Researcher: The target is a transglycosylase SLT domain-containing protein from Bacteroidales.

Target sequence: MPALAFALCTASVAQDYQAIFEKEWIEAKKYTTRQKEIWEVVFSEFGLPVELAAAVVFPELLRYSALQNLMETVAIKALYLQGGTRGADFSIGRFQMKPSFAEALEHDWMQIPLRHEYEIYFDLADNVYARRARIRRLDNPEWQCIYLALFLKLLYRRFPELAEETATGQVRFCATAYNGSFRDSYEEIRRRAGRRFYHTDFMPTAATVYYSYSDIAVSYYKKTNGDRFW

Starting minibinder: FEFNAEKFAELMEEFFKEDVGEENLKSLDVEVLENKDEPDGEDELQVIIFKANIETSDGTKYVVILEIVFNKKTYEVRVKTLSEEVSS

Here is the predicted structure of the unmutated complex.
């Protein structure tokens, strides 16, 4: 009874996350508009829906808009370069991808024949040269989209049944996998959906408020693509 | 993991130049102000303070004080801007 009333009031009228992240939401939307051409080109090349990709990373665009200080950005890159993922595994760039996520993604991509179709290859050596190249890719807007596309291709290859889910179901699953380990089983990824691990603080404290990454992604998707379906 | 404050300062200069573009910089200097070990309960911290002096080609000057705290026991790292001054 109370849950039903809360869901209807919260989801449709209050614009819950847009109100919570007002300035960050505006900035994130401006970024998606500025990048429209790059996104359309890259995701079309990979045969992926731009709507899905945008929803999956939108919570990261919010986080980026809330957090970025240029000197701190420089510091986390230097930390990763010097010490690898043991030294620092902070998110880099507009899509807030962690170096460890990129390393795992590159490794898994290099194991499949699909890499030859797209002619995309990575140096998997654990050295400063490979790490510096990876940092440059994580900072590059086109490469951010390419990494996301590779992630989505790997995810659907691993879980073909995902394509049979509803659009909202696919957004929720992909966003959950993106905001965690994509190497987990289908069931583990589904179990993580809705967990409140998302925050916009650079360094969390006891006062930090947590939200669901996948709920934010789905909320964005519905607002922009099909509220008559949800 | 081994944290070298002087090498880190050099890397920060390199990344800053890459991010901003060398043509947009008149000068850049990152120096280590403090590098010391501090106990914190059962943890052992390395606290490093950096000072970045930046002048952009348009004459704007920035002085940024940055703190990095490395926990030698857990390997956790914290990064925080302590201050940022701007003048032109």
């Amino acid at each position: 009874m109370p849950a039903l009333a809360f869901a209807l009031c919260t989801a449709s009228v209050a614009q819950d996350y847009q109100a919570i992240f007002e300035k960050e939401w505006i900035e994130a939307k401006k970024y998606t508009t500025r990048q429209k051409e790059i996104w359309e080109v890259v995701f079309s090349e990979f045969g992926l829906p731009v709507e899905l990709a945008a929803a999956v990373v939108f919570p990261e665009l919010l986080r980026y808009s809330a957090l970025q200080n240029l000197m701190e950005t420089v510091a986390i890159k230097a930390l990763y370069l010097q010490g690898g993922t043991r030294g620092a595994d902070f998110s880099i760039g507009r899509f807030q991808m962690k170096p460890s996520f990129a390393e795992a993604l590159e490794h898994d991509w290099m194991q499949i024949p699909l890499r030859h179709e797209y002619e995309i290859y990575f140096d998997l050596a654990d050295n400063v040269y490979a790490r510096r190249a990876r940092i440059r890719r994580l900072d590059n807007p086109e490469w951010q989209c390419i990494y996301l596309a590779l992630f989505l291709k790997l995810l659907y290859r691993r879980f073909p049944e995902l394509a049979e889910e509803t659009a909202t179901g696919q957004v929720r699953f992909c966003a959950t996998a993106y905001n965690g380990s994509f190497r987990d089983s289908y069931e583990e990824i589904r179990r993580r959906a809705g967990r409140r691990f998302y925050h916009t603080d650079f360094m969390p404290t006891a006062a930090t408020v947590y939200y669901s990454y996948s709920d934010i992604a789905v909320s964005y998707y519905k607002k922009t693509n099909g509220d008559r379906f949800w | 993991f081994e944290f070298n404050a002087e090498k880190f300062a050099e890397l920060m200069e390199e990344f800053f130049k890459e991010d901003v573009g060398e043509e947009n910089l008149k000068s850049l200097d990152v120096e280590v102000l403090e590098n010391k070990d501090e106990p914190d309960g059962e943890d052992e911290l390395q606290v490093i303070i950096f000072k970045a002096n930046i002048e952009t080609s348009d004459g704007t000057k920035y002085v940024v004080i940055l703190e990095i705290v490395f926990n030698k026991k857990t390997y956790e790292v914290r990064v925080k801007t302590l201050s940022e001054e701007v003048s032109s």

All structures and binding effects here are computed predictions, not laboratory measurements.

Binder Phe8, in helix 1, rests against target Ala75, Ala78 and Leu79. Does p.Phe8Thr favour binding or disfavour it?

Modeller: It is predicted to favour it, and this variant becomes the template. Thr8 hydrogen-bonds to target Gln82, which binder Phe3 and Asn4 now also reach, while binder Val77 leaves target Leu79. Removing the bulky ring may let this region settle against Gln82.

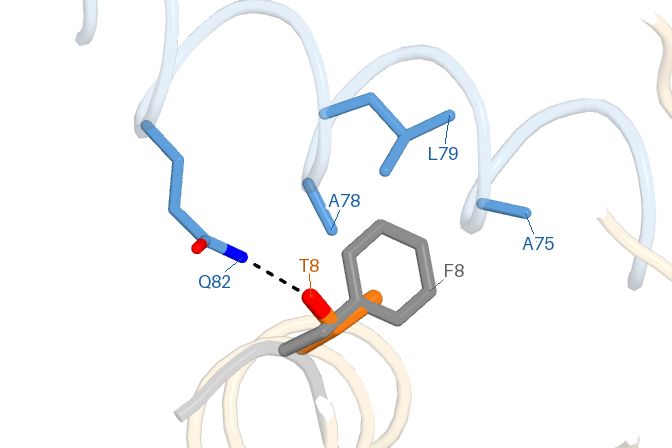
Binder p.Phe8Thr, old side chain gray and new orange, with target Ala75, Ala78, Leu79 and Gln82 in blue. These views use one predicted model apiece and draw its polar contacts as dashes; a bond that most other predictions lack is treated as absent in the text.

Researcher: Suppose p.Thr8Leu replaces that hydrogen-bonding threonine. What happens to binding?

Modeller: It is predicted to improve, so Leu8 is carried forward. It lies against target Ala78, Leu79 and Gln82, probably restoring hydrophobic packing without the ring's bulk.

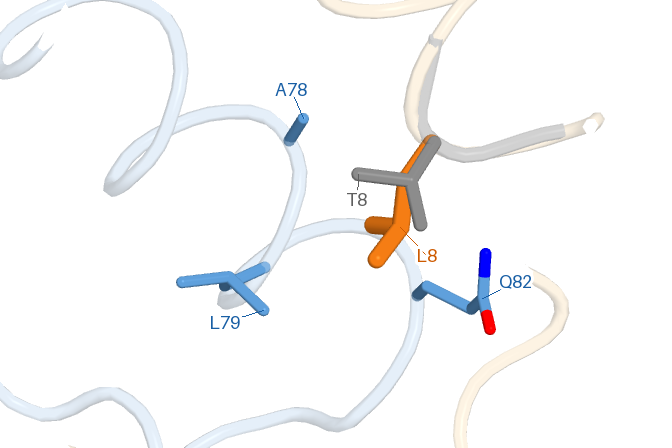
Binder p.Thr8Leu with target Ala78, Leu79 and Gln82.

Researcher: Binder Phe70, in strand 3, has no consistent target contact. Which direction does binding move with p.Phe70Asp?

Modeller: Sharply downward in the prediction, so the template stays. The binder can no longer be placed reliably on the target. Phe70 may support the binder's own fold, which a small, charged residue could disrupt.

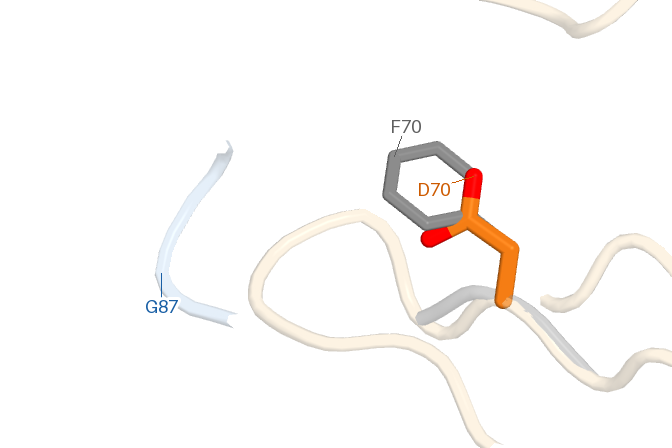
Binder p.Phe70Asp with target Gly87.

Researcher: Binder Phe1, in the opening loop, touches target Gly83 and Arg86. Does p.Phe1Ala reduce affinity?

Modeller: No, predicted affinity seems steady, and the template is unchanged. Ala1 makes no lasting contact, suggesting those interactions are dispensable.

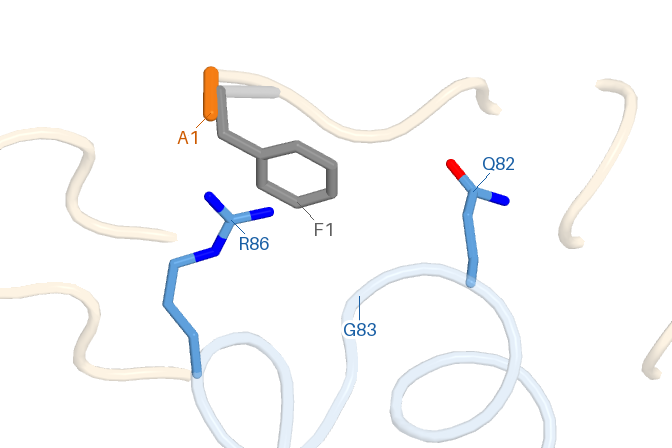
Binder p.Phe1Ala with target Gln82, Gly83 and Arg86.

Researcher: Binder Ile54, in strand 2, meets target Met71. How does p.Ile54Val alter the interaction?

Modeller: Modelled binding is essentially unaltered, and Ile54 stays. The shorter valine only grazes Met71, whose other binder neighbours may suffice.

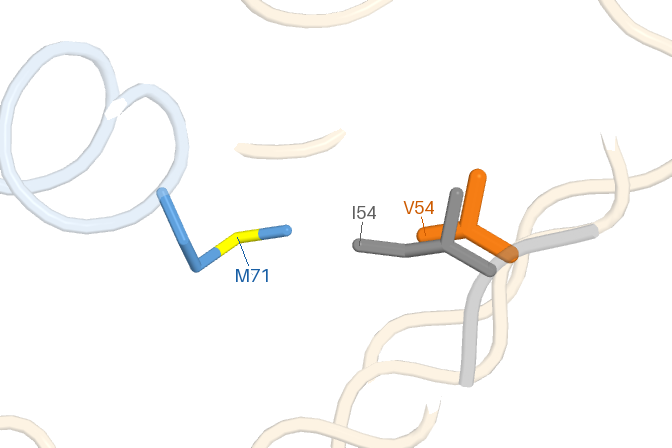
Binder p.Ile54Val with target Met71.

Researcher: In strand 4, binder Val79 touches target Glu72, Phe90 and Phe202, while binder Thr81 hydrogen-bonds to target Asn69 and Glu72. Does p.Val79Tyr/p.Thr81Arg favour binding or disfavour it?

Modeller: It strongly disfavours predicted binding, so neither is kept. Tyr79 meets target Glu72 and Ile76 but neither phenylalanine, and Arg81 only brushes the threonine's partners. Lost packing, lost hydrogen bonds or both could be responsible.

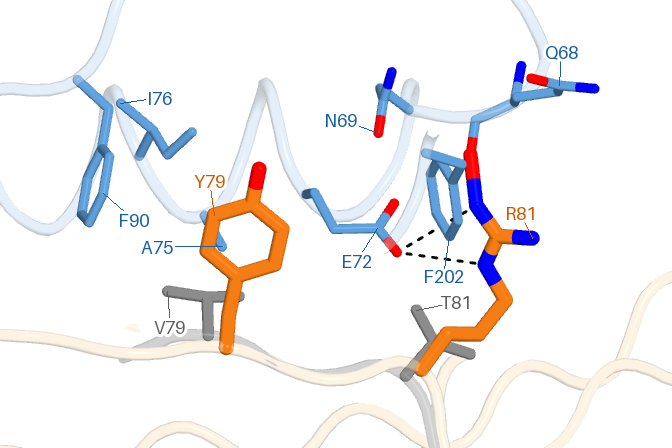
Binder p.Val79Tyr/p.Thr81Arg with target Asn69, Glu72, Ile76, Phe90 and Phe202.

Researcher: Binder Lys80, between those positions, just reaches target Glu72. What would p.Lys80Asn do?

Modeller: Little change in binding is expected, and the template stands. Asn80 skims target Glu72 and Met203, so the lysine's charge apparently adds little.

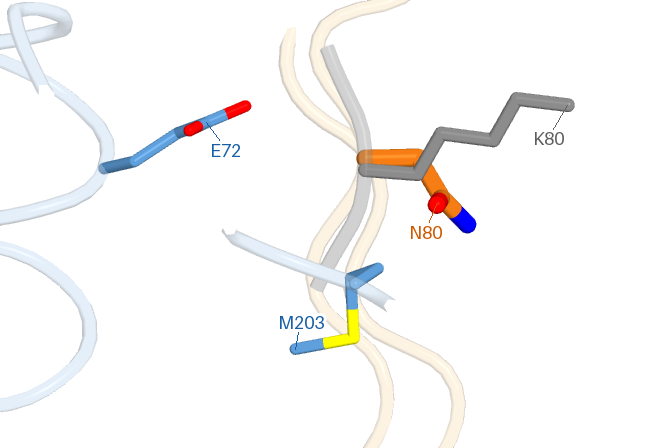
Binder p.Lys80Asn with target Glu72 and Met203.

Researcher: Binder Phe15, in helix 1, nestles among target Val74, Lys77, Ala78, Leu81 and Ile135. Binder Val64, in strand 3, touches target Met71. Where does binding move with p.Phe15Val/p.Val64Ile?

Modeller: Downward, by prediction, and both are set aside. Ile64 still touches Met71, but Val15 retains only Val74 and Lys77. An underfilled hydrophobic patch is the likely cause, though neither substitution is isolated.

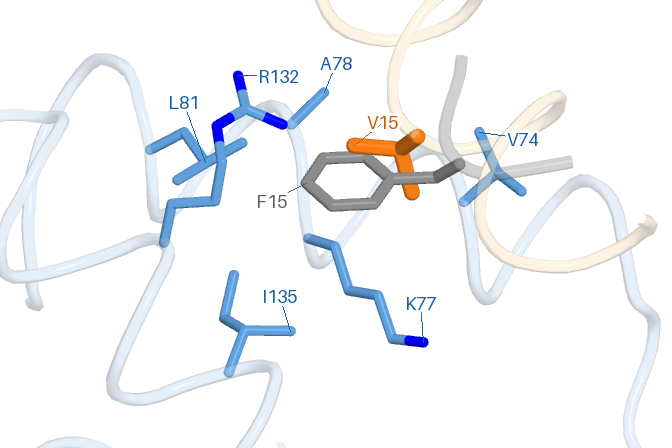
Binder p.Phe15Val with target Val74, Lys77, Ala78, Leu81 and Ile135.

Researcher: Binder Phe1 touches target Gly83 and Arg86, and the binder's helical Met12 covers target Met71, Val74 and Ala75. Does p.Phe1Trp/p.Met12Val reduce affinity?

Modeller: No, computed affinity holds about level, and the template remains. Trp1 adds target Gln82, while Val12 keeps only Val74. The effects may cancel, or both may be small.

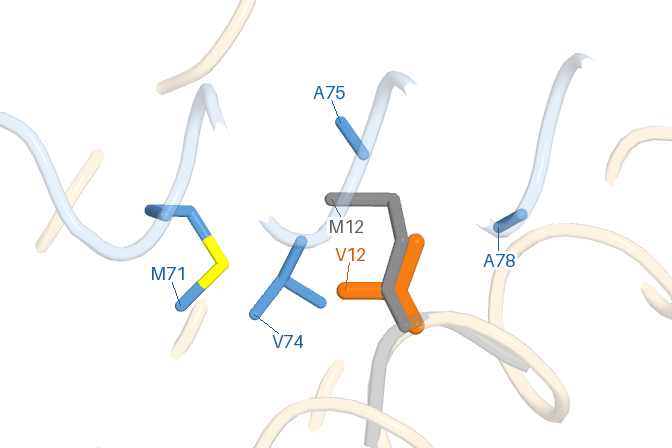
Binder p.Met12Val with target Met71, Val74 and Ala75.

Researcher: In helix 1, binder Leu11 contacts target Ala78 and Leu81, and binder Phe16 contacts target Leu70, Met71 and Val74. How does p.Leu11Asp/p.Phe16Val alter the interaction?

Modeller: The predicted interaction is enhanced, and both substitutions enter the template. Asp11 keeps the leucine's partners and forms a salt bridge with target Arg132, which binder Glu14 releases. Val16 retains only Val74. The new charge pair plausibly helps, but its effect cannot be separated from that of removing the ring.

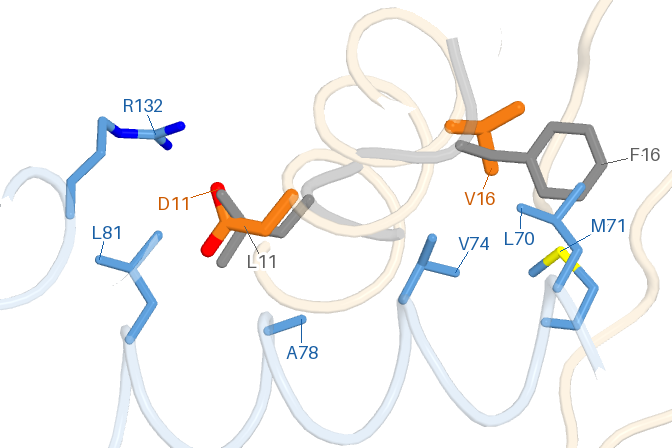
Binder p.Leu11Asp/p.Phe16Val with target Leu70, Met71, Val74, Ala78, Leu81 and Arg132.

Researcher: Further along the helix, binder Glu18 forms salt bridges with target Arg132 and Arg136. Does p.Glu18Asp favour binding or disfavour it?

Modeller: Neither, the prediction suggests, so Glu18 stays. The shorter Asp18 loses both bridges. They may be worth little because water competes for exposed charges.

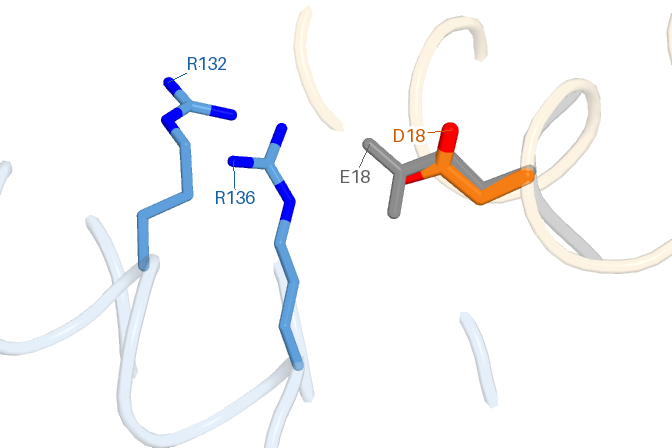
Binder p.Glu18Asp with target Arg132 and Arg136.

Researcher: Next door, binder Asp19 pairs with target Lys77, close to the like-charged target Asp139. Suppose p.Asp19Glu is introduced. What happens?

Modeller: Predicted binding hardly changes, and Asp19 remains. Glu19 adds contact with target Leu70 but keeps both charged neighbours, probably preserving the balance of attraction and repulsion.

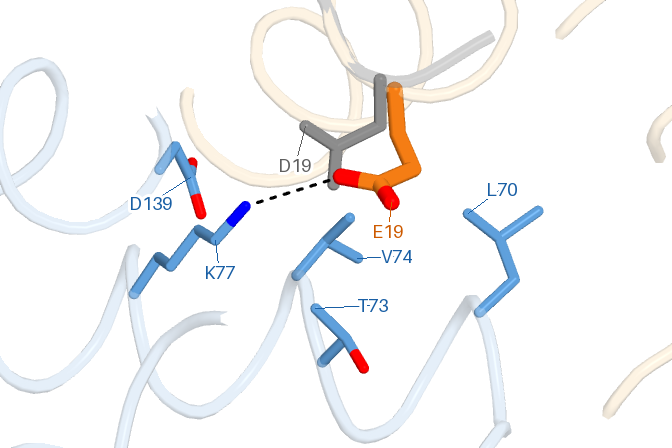
Binder p.Asp19Glu with target Leu70, Lys77 and Asp139.

Researcher: Binder Val79 now lies against target Glu72, Phe202 and Met203, and binder Thr81 still bonds to target Asn69 and Glu72. Which way does p.Val79Ser/p.Thr81Arg move binding?

Modeller: Downward, as modelled, so the template holds. Ser79 scarcely reaches the valine's partners, and Arg81 trades the threonine's hydrogen bonds for a salt bridge with Glu72. That bridge apparently cannot offset the combined losses.

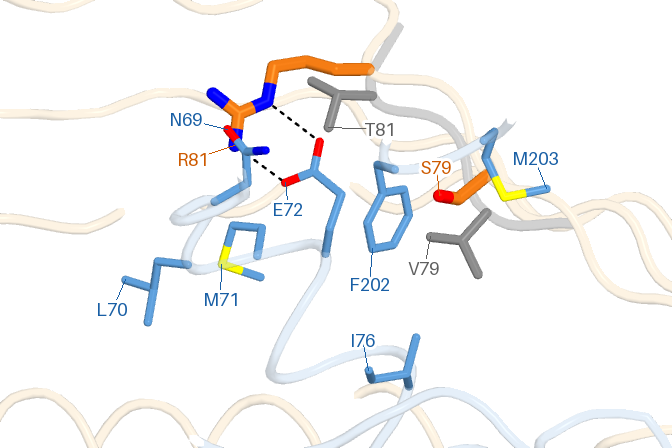
Binder p.Val79Ser/p.Thr81Arg with target Asn69, Glu72, Phe202 and Met203.

Researcher: Binder Ala52, in strand 2, touches target Met71, and binder Val77, in strand 4, touches target Phe90. Does p.Ala52Leu/p.Val77Ala reduce affinity?

Modeller: Yes, predicted affinity decreases, and neither is adopted. Both residues keep their partners, so their contacts do not explain the drop. Leucine might crowd the binder's interior, or alanine might leave a gap.

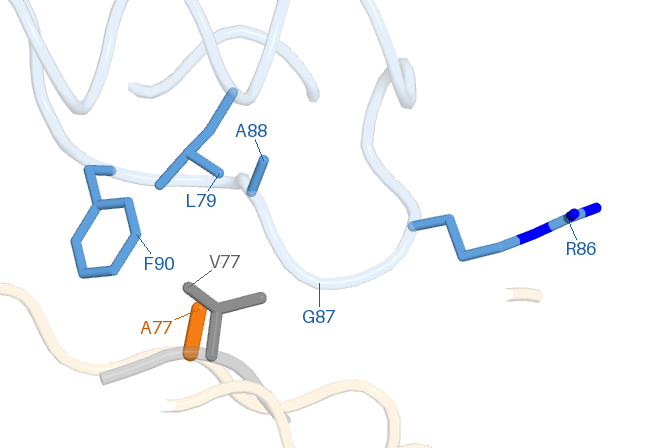
Binder p.Val77Ala with target Leu79, Gly87 and Phe90.

Researcher: With binder Val79 against target Glu72, Phe202 and Met203, how does p.Val79Ile alone alter the interaction?

Modeller: Its computed strength is much the same, and Val79 stays. Ile79 touches target Leu79, Phe90, Phe202 and Met203, while binder Thr81 loses its backbone hydrogen bond with target Glu72. Broader hydrophobic packing may offset that loss.

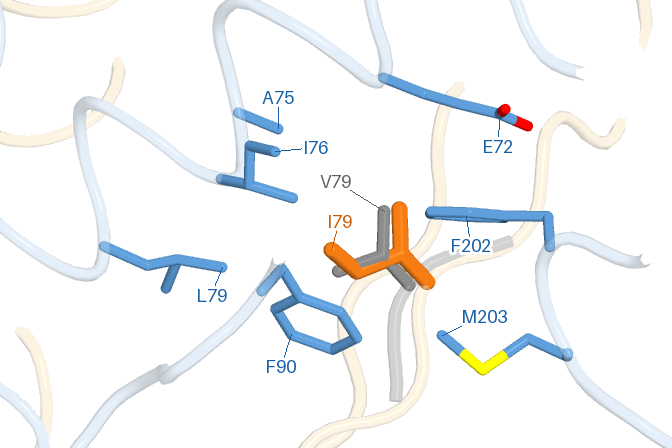
Binder p.Val79Ile with target Leu79, Phe90, Phe202 and Met203.

Researcher: Binder Glu18 pairs with target Arg132 and Arg136, and binder Leu66, in strand 3, touches target Glu72. Does p.Glu18Ala/p.Leu66Met favour binding or disfavour it?

Modeller: Neither, by prediction, leaving the template as it is. Ala18 loses the bridges, although binder Glu14 regains Arg132. Met66 spreads over target Met71, Glu72 and Ala75. These gains may compensate, or the bridges may simply matter little.

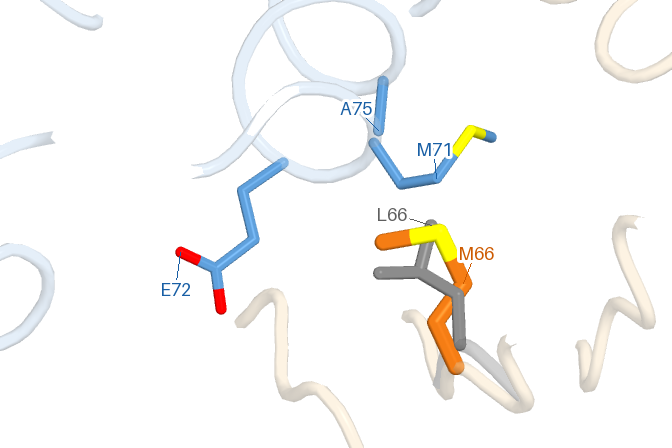
Binder p.Leu66Met with target Met71, Glu72 and Ala75.

Researcher: Binder Lys7, in helix 1, grazes target Gln82, and binder Leu66 rests on target Glu72. What would happen with p.Lys7Phe/p.Leu66Tyr?

Modeller: Binding is expected to weaken, so neither is retained. Phe7 still only grazes Gln82. Tyr66 meets target Met71 and Glu72 and hydrogen-bonds to the Met71 backbone, but binder Val79 loses target Phe202, and binder Glu18 loses target Arg132. The rigid tyrosine may shift the interface, though Phe7 could also contribute.

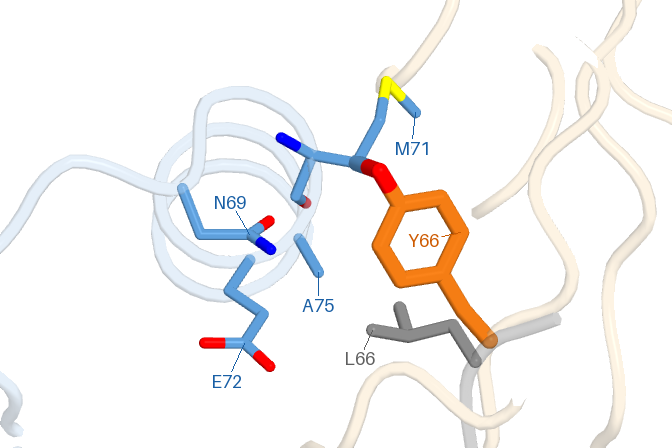
Binder p.Leu66Tyr with target Met71, Glu72 and Ala75.

Researcher: Which design ranks highest overall?

Modeller: The template carrying p.Phe8Leu/p.Leu11Asp/p.Phe16Val. It is predicted to bind far better than the start, with a confidently modelled interface.

Its sequence: FEFNAEKLAEDMEEFVKEDVGEENLKSLDVEVLENKDEPDGEDELQVIIFKANIETSDGTKYVVILEIVFNKKTYEVRVKTLSEEVSS

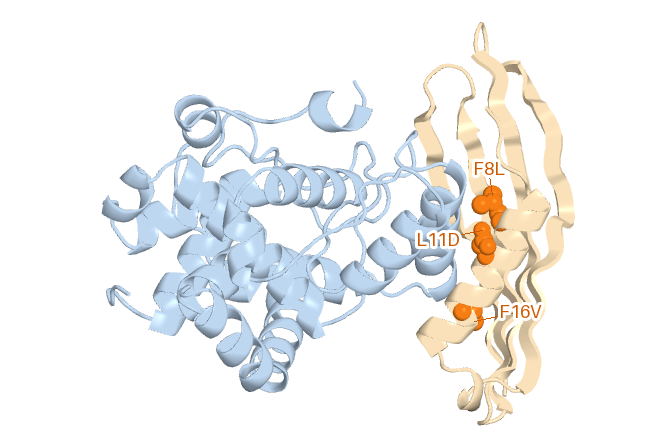
The final complex, target pale blue and binder pale orange, with side chains that differ from the start as orange spheres.

Researcher: What does this target want from a binder?

Modeller: The predictions favour well-fitted hydrophobic cover for the target helix bearing Met71, Val74, Ala75, Ala78 and Leu79. On the binder's helix, that means leucine at 8, ahead of threonine and then phenylalanine, and probably a large ring at 15. Binder Asp11, facing target Arg132, is favoured together with the compact Val16.

On the binder's sheet, they favour valine or isoleucine at 79, against target Phe202 and Met203, alongside threonine at 81 for hydrogen bonds to target Asn69 and Glu72. Binder position 66 appears to accept leucine or methionine, while 1, 18, 19, 54 and 80 tolerate the replacements tried.

They argue against aspartate at binder position 70, where the fold may need a hydrophobic residue. They also disfavour these binder pairs: Arg81 with Tyr79 or Ser79, Val15 with Ile64, Leu52 with Ala77, and Phe7 with Tyr66. An added salt bridge or hydrogen bond does not ensure better predicted binding when other contacts give way.